# Shaping a minibinder against the transposase RayT

The target is RayT, a REP element-mobilizing transposase from Prevotellaceae. The sequence used here may cover just one domain of it.

Target sequence: MINRHFPQRHRMRWQNYDYTLGGAYFITVCTHRHHHCFGEIVDGEMIRNAAGEMLAYWYAELEHKFNNIECGVSVVMPNHFHCLLLKMDNGASVADIVRWFKTMTTNAYIKRVKQHNLEPFDERLWQRSYWDRVVRNAQEYEMIQNYIFDNPRRWHEDKFYMR

The binding site combines strands, loops and a flanking helix, with a largely nonpolar center and charged side chains at its rim. A 67-residue minibinder lies against it on two helices.

Starting binder sequence: MSSKKEELRRQLEVLRFGFIQLENELKEFLEDNDDGNPSTKKALKKIAEAIKAMMKYLKKIIRMLKE

The two are predicted to dock like this:
């Protein structure tokens, strides 16, 4: 395999990148098979069910779990979740943060199934993957905020995650 | 939450991220010892300290606006 010579290893060689510098990430996680686990859109407004409220709660809890992050704007959609996340240093990676979030929300979902007759998920709540992108500048940050804010109103146009 | 409160929060988040990026640029510039202008360097250090203080206030007010 010649994968060791691919440009992707170039990111691991960013010698001048100061990991103590702050950065922002646009993160998306989607439900397994795009099931509508978290509520529904009614007249352009997201009406979160108990599972959707749980997502908002556990998103806010990231700041307590990880001392190097700040939670920006987010949106709970019926089958996915978007957020902007600030990382202030080289603490936990985005992958570790997303894994913890998925674990905590999955456990809380299971507890609700036992208590409130939420429908059990099939196999897993979340897709194994997630999507992240480094936010390059303040203009892009604002564009992503607008996308997140408008997501419920644009649900019927959402081409993002039926794939 | 009122739409004015949420709009202010969003604007302050953009501003805070912009200050983070400016602080990164200033830090890199100030660590370059080739700048022989001590008056400029001293002024930029004061600006960097002011930005750091402003970012602390922005973090607090953004958190308050989430509630």
């Amino acid at each position: 395999m010649i994968n060791r010579h691919f440009p992707q290893r170039h990111r691991m060689r960013w010698q001048n990148y100061d990991y103590t510098l702050g950065g922002a990430y646009f993160i998306t996680v989607c439900t397994h098979r795009h099931h509508h686990c978290f509520g529904e859109i009614v007249d352009g407004e997201m009406i979160r069910n108990a599972a959707g409220e749980m997502l908002a709660y556990w998103y806010a809890e990231l700041e307590h779990k990880f001392n190097n992050i700040e939670c920006g704007v987010s949106v709970v959609m019926p089958n996915h979740f978007h957020c902007l996340l600030l990382k202030m240093d080289n603490g936990a990676s985005v992958a570790d943060i997303v894994r913890w979030f998925k674990t905590m929300t999955t456990n809380a979902y299971i507890k609700r199934v036992k208590q409130h007759n939420l429908e059990p998920f099939d196999e897993r709540l979340w897709q194994r993957s997630y999507w992240d992108r480094v936010v390059r500048n303040a203009q892009e940050y604002e564009m992503i905020q607008n996308y997140i804010f408008d997501n419920p109103r644009r649900w019927h146009e959402d081409k993002f995650y039926m794939r | 939450m009122s739409s004015k409160k949420e709009e202010l929060r969003r604007q302050l988040e953009v501003l805070r991220f912009g200050f983070i990026q400016l602080e990164n640029e200033l830090k890199e510039f100030l660590e370059d010892n080739d700048d022989g202008n001590p008056s400029t360097k001293k002024a930029l250090k004061k600006i960097a300290e002011a930005i750091k203080a402003m970012m602390k206030y922005l973090k607090k007010i953004i958190r308050m606006l989430k509630e």

The binder's first helix crosses the center, around target residues Ala24, Leu86, Val135 and Tyr141. Its second helix passes the target's acidic Glu63 and Glu70. Every structure here, and every verdict on whether binding rises, falls or holds, is computed rather than measured. Each mutant is built from the running best and compared with it, beginning with the starting binder.

## The face of the first helix

The first mutant has alanine in place of Asn24, which rests against target Leu21 and hydrogen-bonds to the backbone of target Gly22. The binder bearing this swap is predicted to stick about as well as the running best, which stays unchanged. Alanine keeps the Leu21 contact and gives up the hydrogen bond, so that bond seems dispensable in this design.

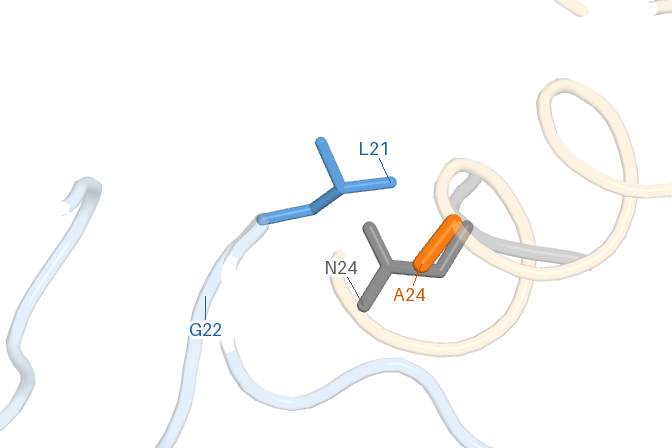
Alanine in place of binder Asn24 beside target Leu21 and Gly22, with the old side chain gray, the new one orange and target residues blue. These views use one predicted model apiece and draw its polar contacts as dashes; only those that persist from model to model count as bonds in the text.

Next comes aspartate in place of Phe17, whose ring nestles among target Gly23, Ala24, Leu86, Val135, Asn137, Ala138 and Tyr141. Here is what the swap does: it sharply lowers predicted affinity, and it is dropped. No reliable bound arrangement emerges. Aspartate probably leaves this pocket underfilled while forcing a charge away from water.

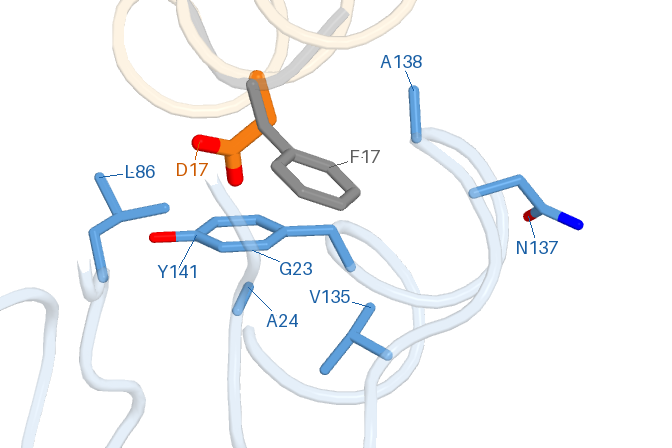
Aspartate in place of binder Phe17, laid onto the earlier design's pose among target Ala24, Leu86, Val135 and Tyr141.

Another mutant puts methionine in place of both Arg9, which grazes target Gly72 and Val73, and the pocket residue Phe17. With these swaps, the binder is expected to bind less tightly, so neither is kept. Met9 finds no lasting partner, and Met17 loses touch with target Gly23, Leu86 and Val135. A flexible chain may fill the pocket less fully than a ring, although the swap at position 9 could also contribute.

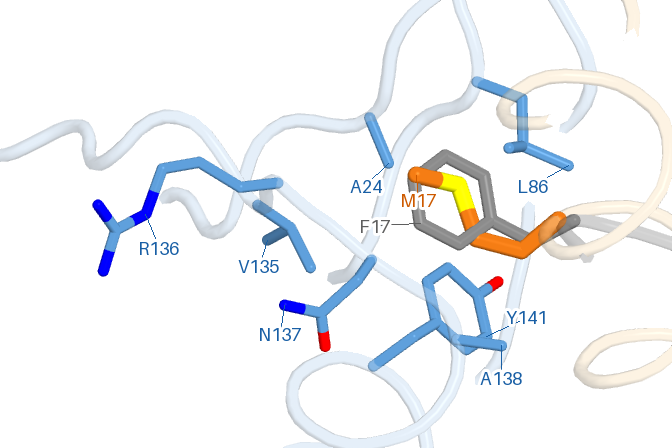
Methionine in place of binder Phe17, with target Ala24, Leu86, Val135, Ala138 and Tyr141.

Near the start of the helix, aspartate goes in place of Glu6, which leans on target Phe149. Predicted affinity reads essentially flat, and the running best stands. The shorter side chain makes no consistent contact, while binder Arg10 trades a hydrogen bond to target Asn146 for contact with target Val73. The contact made by Glu6 appears to add little.

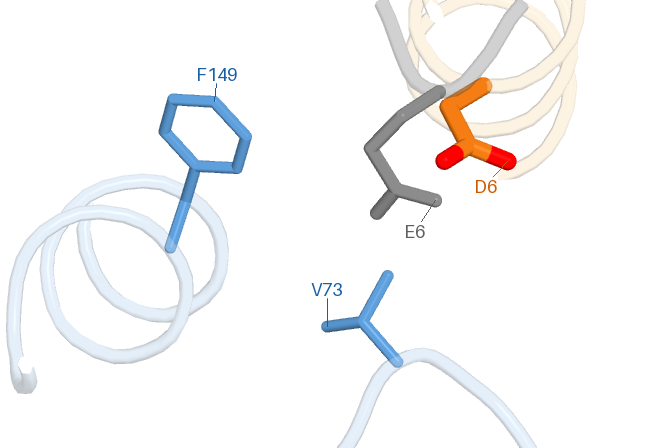
Aspartate in place of binder Glu6, with target Val73 and Phe149.

## The acidic rim and the neighboring strands

On the second helix, a change is made to the binder: glutamate in place of Arg63, which forms a salt bridge with the target's Glu63. The computed outcome for binding is no real change, and arginine stays. Like charges now sit close together, and binder Glu13 loses contacts with target Gly72, Val73 and Tyr141. Water may screen charges at this rim, making both attraction and repulsion weak.

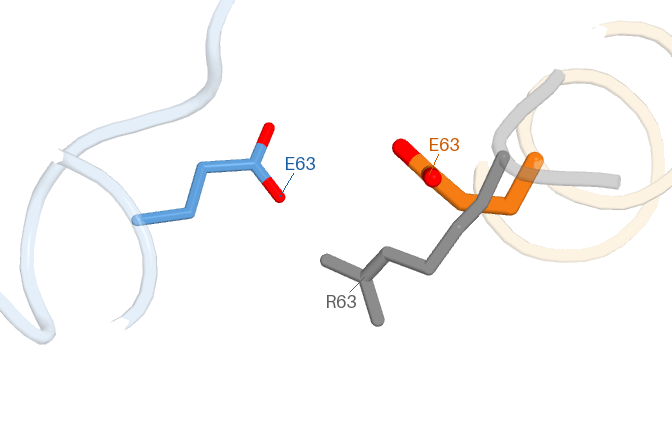
Glutamate in place of binder Arg63, beside the target's Glu63.

Back on the first helix, valine goes in place of Ile20, which touches target Gly22, Leu86 and Met88. In this model, the swap appears to leave the binder better at binding, and the mutant becomes the running best. Valine still touches Gly22 and Met88, while binder Arg16 now lies against target Leu86. Trimming one carbon may give neighboring side chains room to settle.

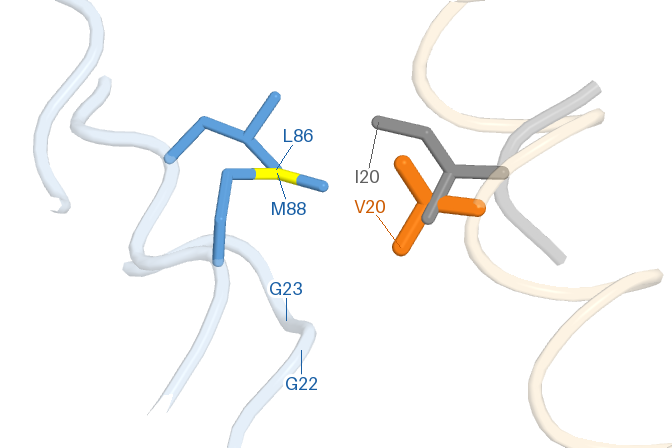
Valine in place of binder Ile20, with target Gly22, Gly23, Leu86 and Met88.

The next mutant has isoleucine in place of Lys59, which lies against target Glu70, and lysine in place of Arg63, which by now only brushes target Glu63. The binder bearing both is predicted to stick better than the running best, so they are carried forward with Val20. Ile59 keeps the Glu70 contact, and Lys63 has no regular partner.

Farther away, binder Lys27 gains contact with target Thr20 and Leu21, including a hydrogen bond to the Thr20 backbone, while binder Gln21 lets go of target Asn137 and Ala138. A subtle reseating of the helices might explain the gain, but neither swap can take sole credit.

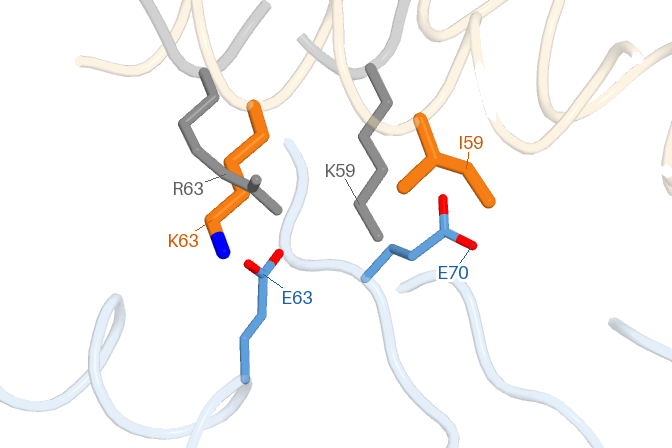
Isoleucine in place of binder Lys59 and lysine in place of binder Arg63, with target Glu63 and Glu70.

## The central pocket and its surroundings

Now tyrosine goes in place of Phe17 in the pocket, together with lysine in place of Ile59, which touches target Glu70. Here is what the pair does: it greatly lowers modelled affinity, and it is set aside. Tyr17 adds a hydrogen bond to the backbone of target Val135, and Lys59 forms a salt bridge with Glu70. However, binder Arg16 and Val20, both against target Leu86 in the running best, lose that contact, and binder Glu13 leaves target Tyr141. The new polar bonds apparently fail to repay the lost packing.

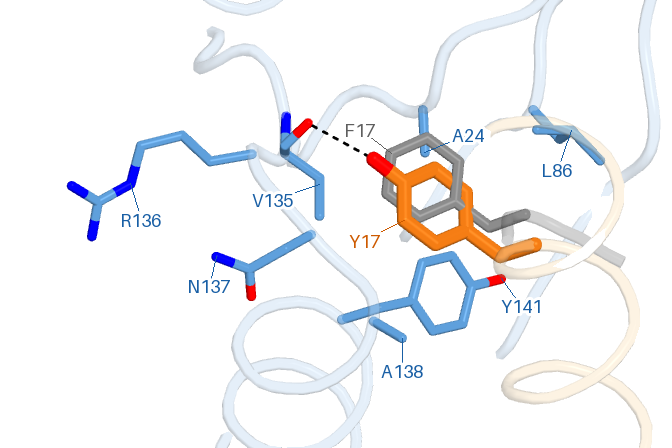
Tyrosine in place of binder Phe17, with target Ala24, Leu86, Val135, Arg136 and Tyr141.

The following mutant combines tryptophan in place of Arg10 with glutamine in place of the pocket's Phe17. Arg10 lies along target Gln145 and Phe149 and makes a backbone hydrogen bond to Gln145. With these swaps, the binder is expected to bind far less tightly, and both are discarded. It cannot be placed on the target with confidence. This echoes aspartate at position 17 and suggests that the pocket disfavors small or flexible polar groups, though the bulky tryptophan may share the blame.

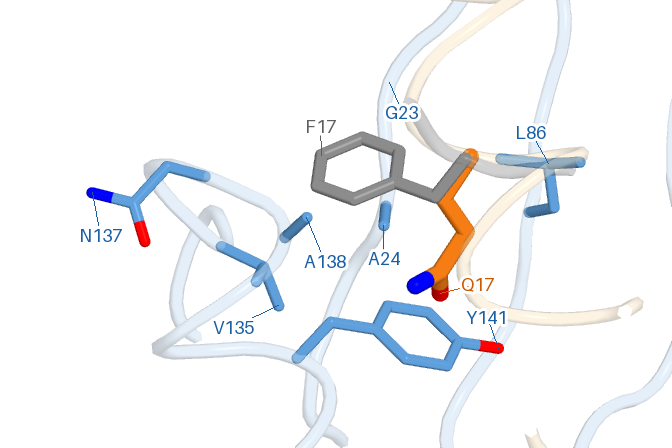
Glutamine in place of binder Phe17, laid onto the earlier design's pose among target Ala24, Leu86, Val135 and Tyr141.

One turn from the pocket, tyrosine goes in place of Glu13 and serine in place of Val14. Glu13 touches target Gly72 and Tyr141 and hydrogen-bonds to target Gln145 and the Val73 backbone, while Val14 meets target Ala138 and Glu142. Predicted affinity reads steeply down, so the running best stands. Tyr13 lies against Gly72 and Val73 without the old hydrogen bonds, and Ser14 bonds to Glu142 and Gln145. Binder Glu31 also loses its links to target Arg11 and Met12. Losing either the glutamate's bonds or the valine's nonpolar surface could be responsible.

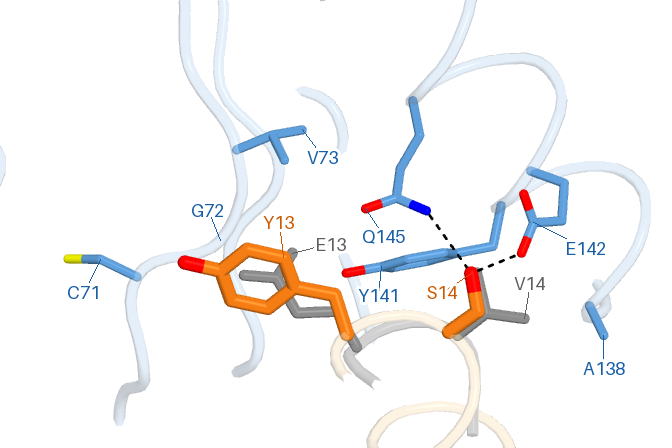
Tyrosine in place of binder Glu13 and serine in place of binder Val14, with target Gly72, Val73, Tyr141, Glu142 and Gln145.

Another change is made to the second helix: isoleucine in place of Met55, which has no sustained contact with the target. The computed outcome for binding is a large decline, and methionine stays. Ile55 does not engage the target either, yet the binder shifts, parting its Val20 from target Leu86 and its Lys27 from target Tyr19 and the Thr20 backbone. Direct contacts do not explain this, but a branched side chain may alter how the binder's helices fit together.

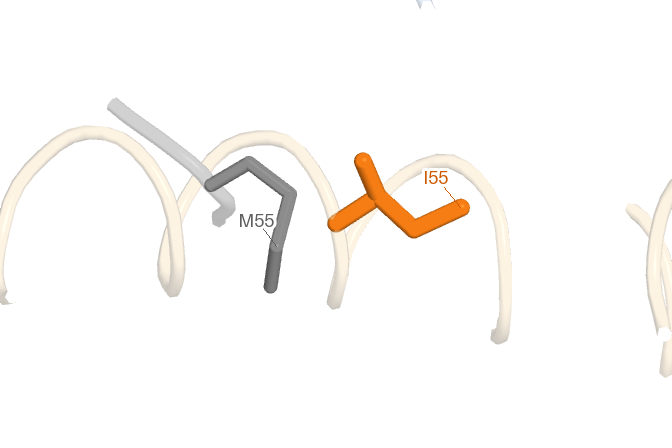
Isoleucine in place of binder Met55, with no target residue near enough to draw.

Tyrosine in place of Phe17, the ring in the central pocket, is now tried alone. In this model, it appears to leave the binder no better or worse at binding, and phenylalanine is retained. Tyrosine preserves most of the pocket contacts and hydrogen-bonds to the backbone of target Val135. Either ring seems to fit, so the earlier drop with tyrosine probably comes from Lys59 or from the combination.

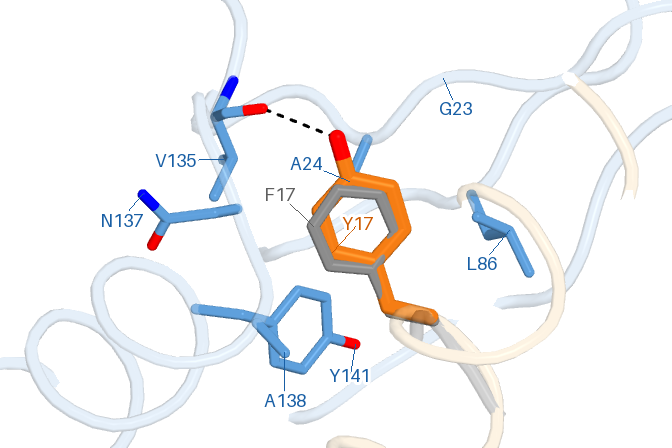
Tyrosine in place of binder Phe17, with target Gly23, Ala24, Leu86, Val135 and Tyr141.

Next door, lysine goes in place of Arg16, which forms a salt bridge with target Glu70 and rests on target Leu86. The binder bearing lysine is predicted to stick far worse than the running best, so arginine stays. Both local contacts survive and offer no explanation. Elsewhere, binder Glu13 loses its hold on target Gly72 and Val73, and binder Lys27 loses its bond to target Thr20. Arginine's broad, flat tip may help position the helix.

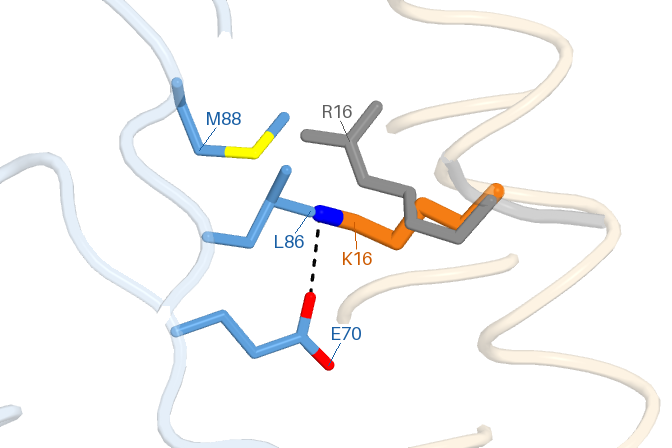
Lysine in place of binder Arg16, with target Glu70, Leu86 and Met88.

## Exposed backbone in the loops and strands

This mutant has methionine in place of Gln21, which hydrogen-bonds to the backbone of target Arg136, and alanine in place of Asn24, the partner of target Leu21 and Gly22. Here is what the swaps do: they cut predicted affinity heavily, and neither is kept. Met21 only skims Arg136, Ala24 has no stable contact, and the binder moves, costing its Glu13 and Phe17 some contacts. The lost amides may hold the helix in register by bonding to the target's backbone.

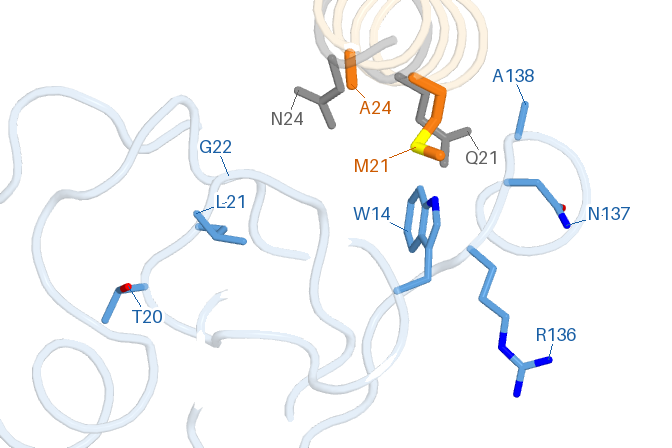
Methionine in place of binder Gln21 and alanine in place of binder Asn24, with target Leu21, Gly22, Arg136 and Asn137.

Alanine in place of Asn24 then returns alone, removing the amide that meets target Leu21 and Gly22. With this swap, the binder is expected to bind less tightly, and asparagine stays. Ala24 makes no lasting contact, the binder shifts, and its Lys27 leaves target Tyr19 and Thr20. The same swap is neutral in the starting binder, so Asn24 may matter more once nearby Lys27 engages this loop.

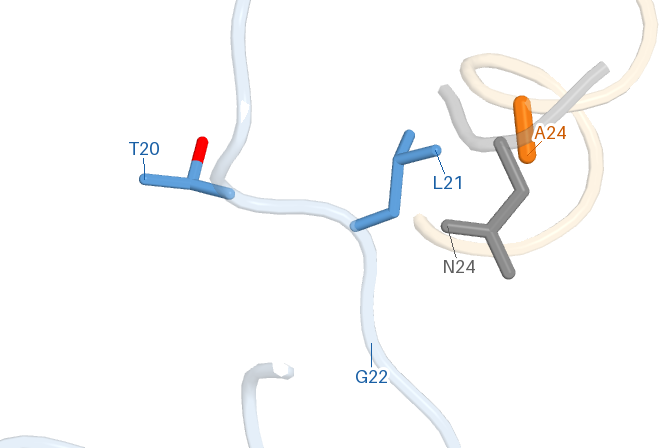
Alanine in place of binder Asn24, with target Thr20, Leu21 and Gly22.

At the same spot beside target Leu21 and Gly22, tryptophan goes in place of Asn24. Predicted affinity reads far down, and the mutant is dropped. Tryptophan touches Leu21 but makes no bond to Gly22. The binder shifts, separating its Val20 from target Leu86 and its Lys27 from target Thr20. Bulk seems a poor substitute for a well-placed hydrogen bond here.

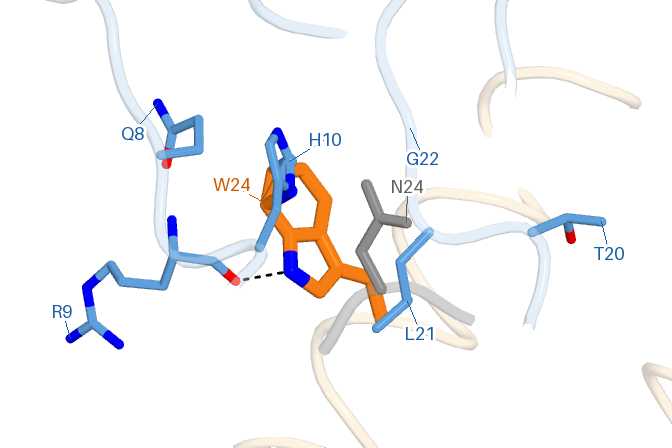
Tryptophan in place of binder Asn24, with target Arg9, His10, Thr20, Leu21 and Gly22.

A double change is made to the binder: tyrosine in place of Glu13, which bonds to target Val73 and Gln145, and alanine in place of Phe19, which has no regular target contact. The computed outcome for binding is a steep decline, and neither is adopted. Tyr13 bonds to the backbone of target Cys71 and touches target Gly72, Val73 and Tyr141, but the binder moves and its Lys27 leaves target Thr20. Both mutants with Tyr13 fare poorly, hinting that glutamate suits this spot, though neither tests that swap alone.

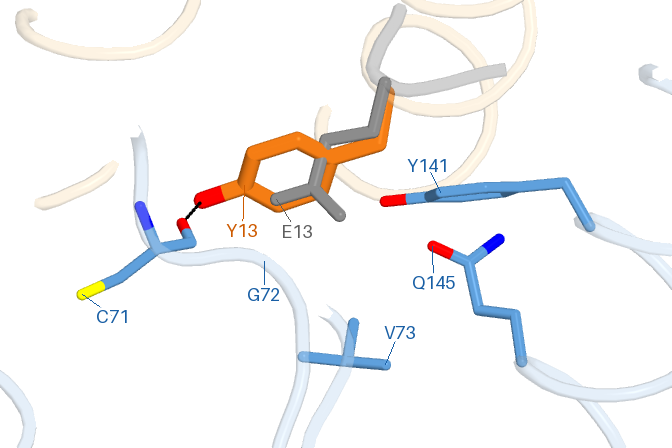
Tyrosine in place of binder Glu13, with target Cys71, Gly72, Val73, Tyr141 and Gln145.

## The whole interface

The best design overall has valine in place of Ile20, isoleucine in place of Lys59 and lysine in place of Arg63. It is predicted to bind far better than the starting binder, and its interface is modelled with confidence.

Final binder sequence: MSSKKEELRRQLEVLRFGFVQLENELKEFLEDNDDGNPSTKKALKKIAEAIKAMMKYLIKIIKMLKE

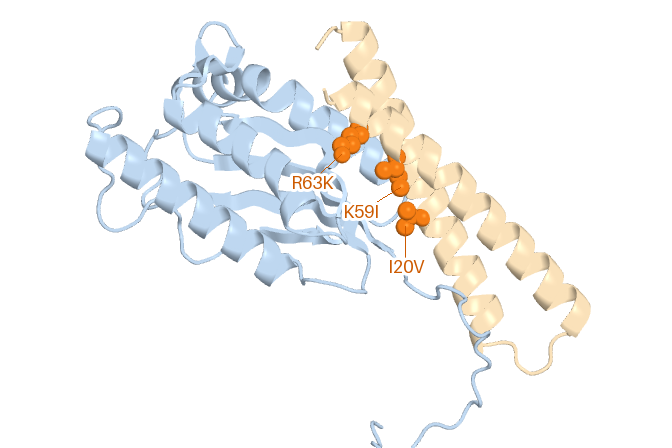
The whole final complex, with the target pale blue, the binder pale orange and side chains that differ from the start as orange spheres.

The predictions favor an aromatic ring, phenylalanine or tyrosine, at binder position 17, filling the pocket around target Ala24, Leu86, Val135 and Tyr141. Beside it they prefer valine to isoleucine at position 20 and arginine to lysine at position 16. They also favor polar side chains that reach the target's backbone: binder Asn24 and, on evidence from paired swaps only, Glu13 and Gln21. Binder Lys27 and Glu31 extend the interface along the target's loop from Arg11 to Leu21. Neither is swapped directly, but their contacts often disappear when predicted binding falls.

On the second helix, the predictions favor Ile59 paired with Lys63, and show no clear need for salt bridges from those positions. Met55 is best retained even without a target contact. The swaps to avoid are those that remove the ring from the pocket, especially for a charge, and those that give up hydrogen bonds to the target's backbone while shifting the first helix from its seat.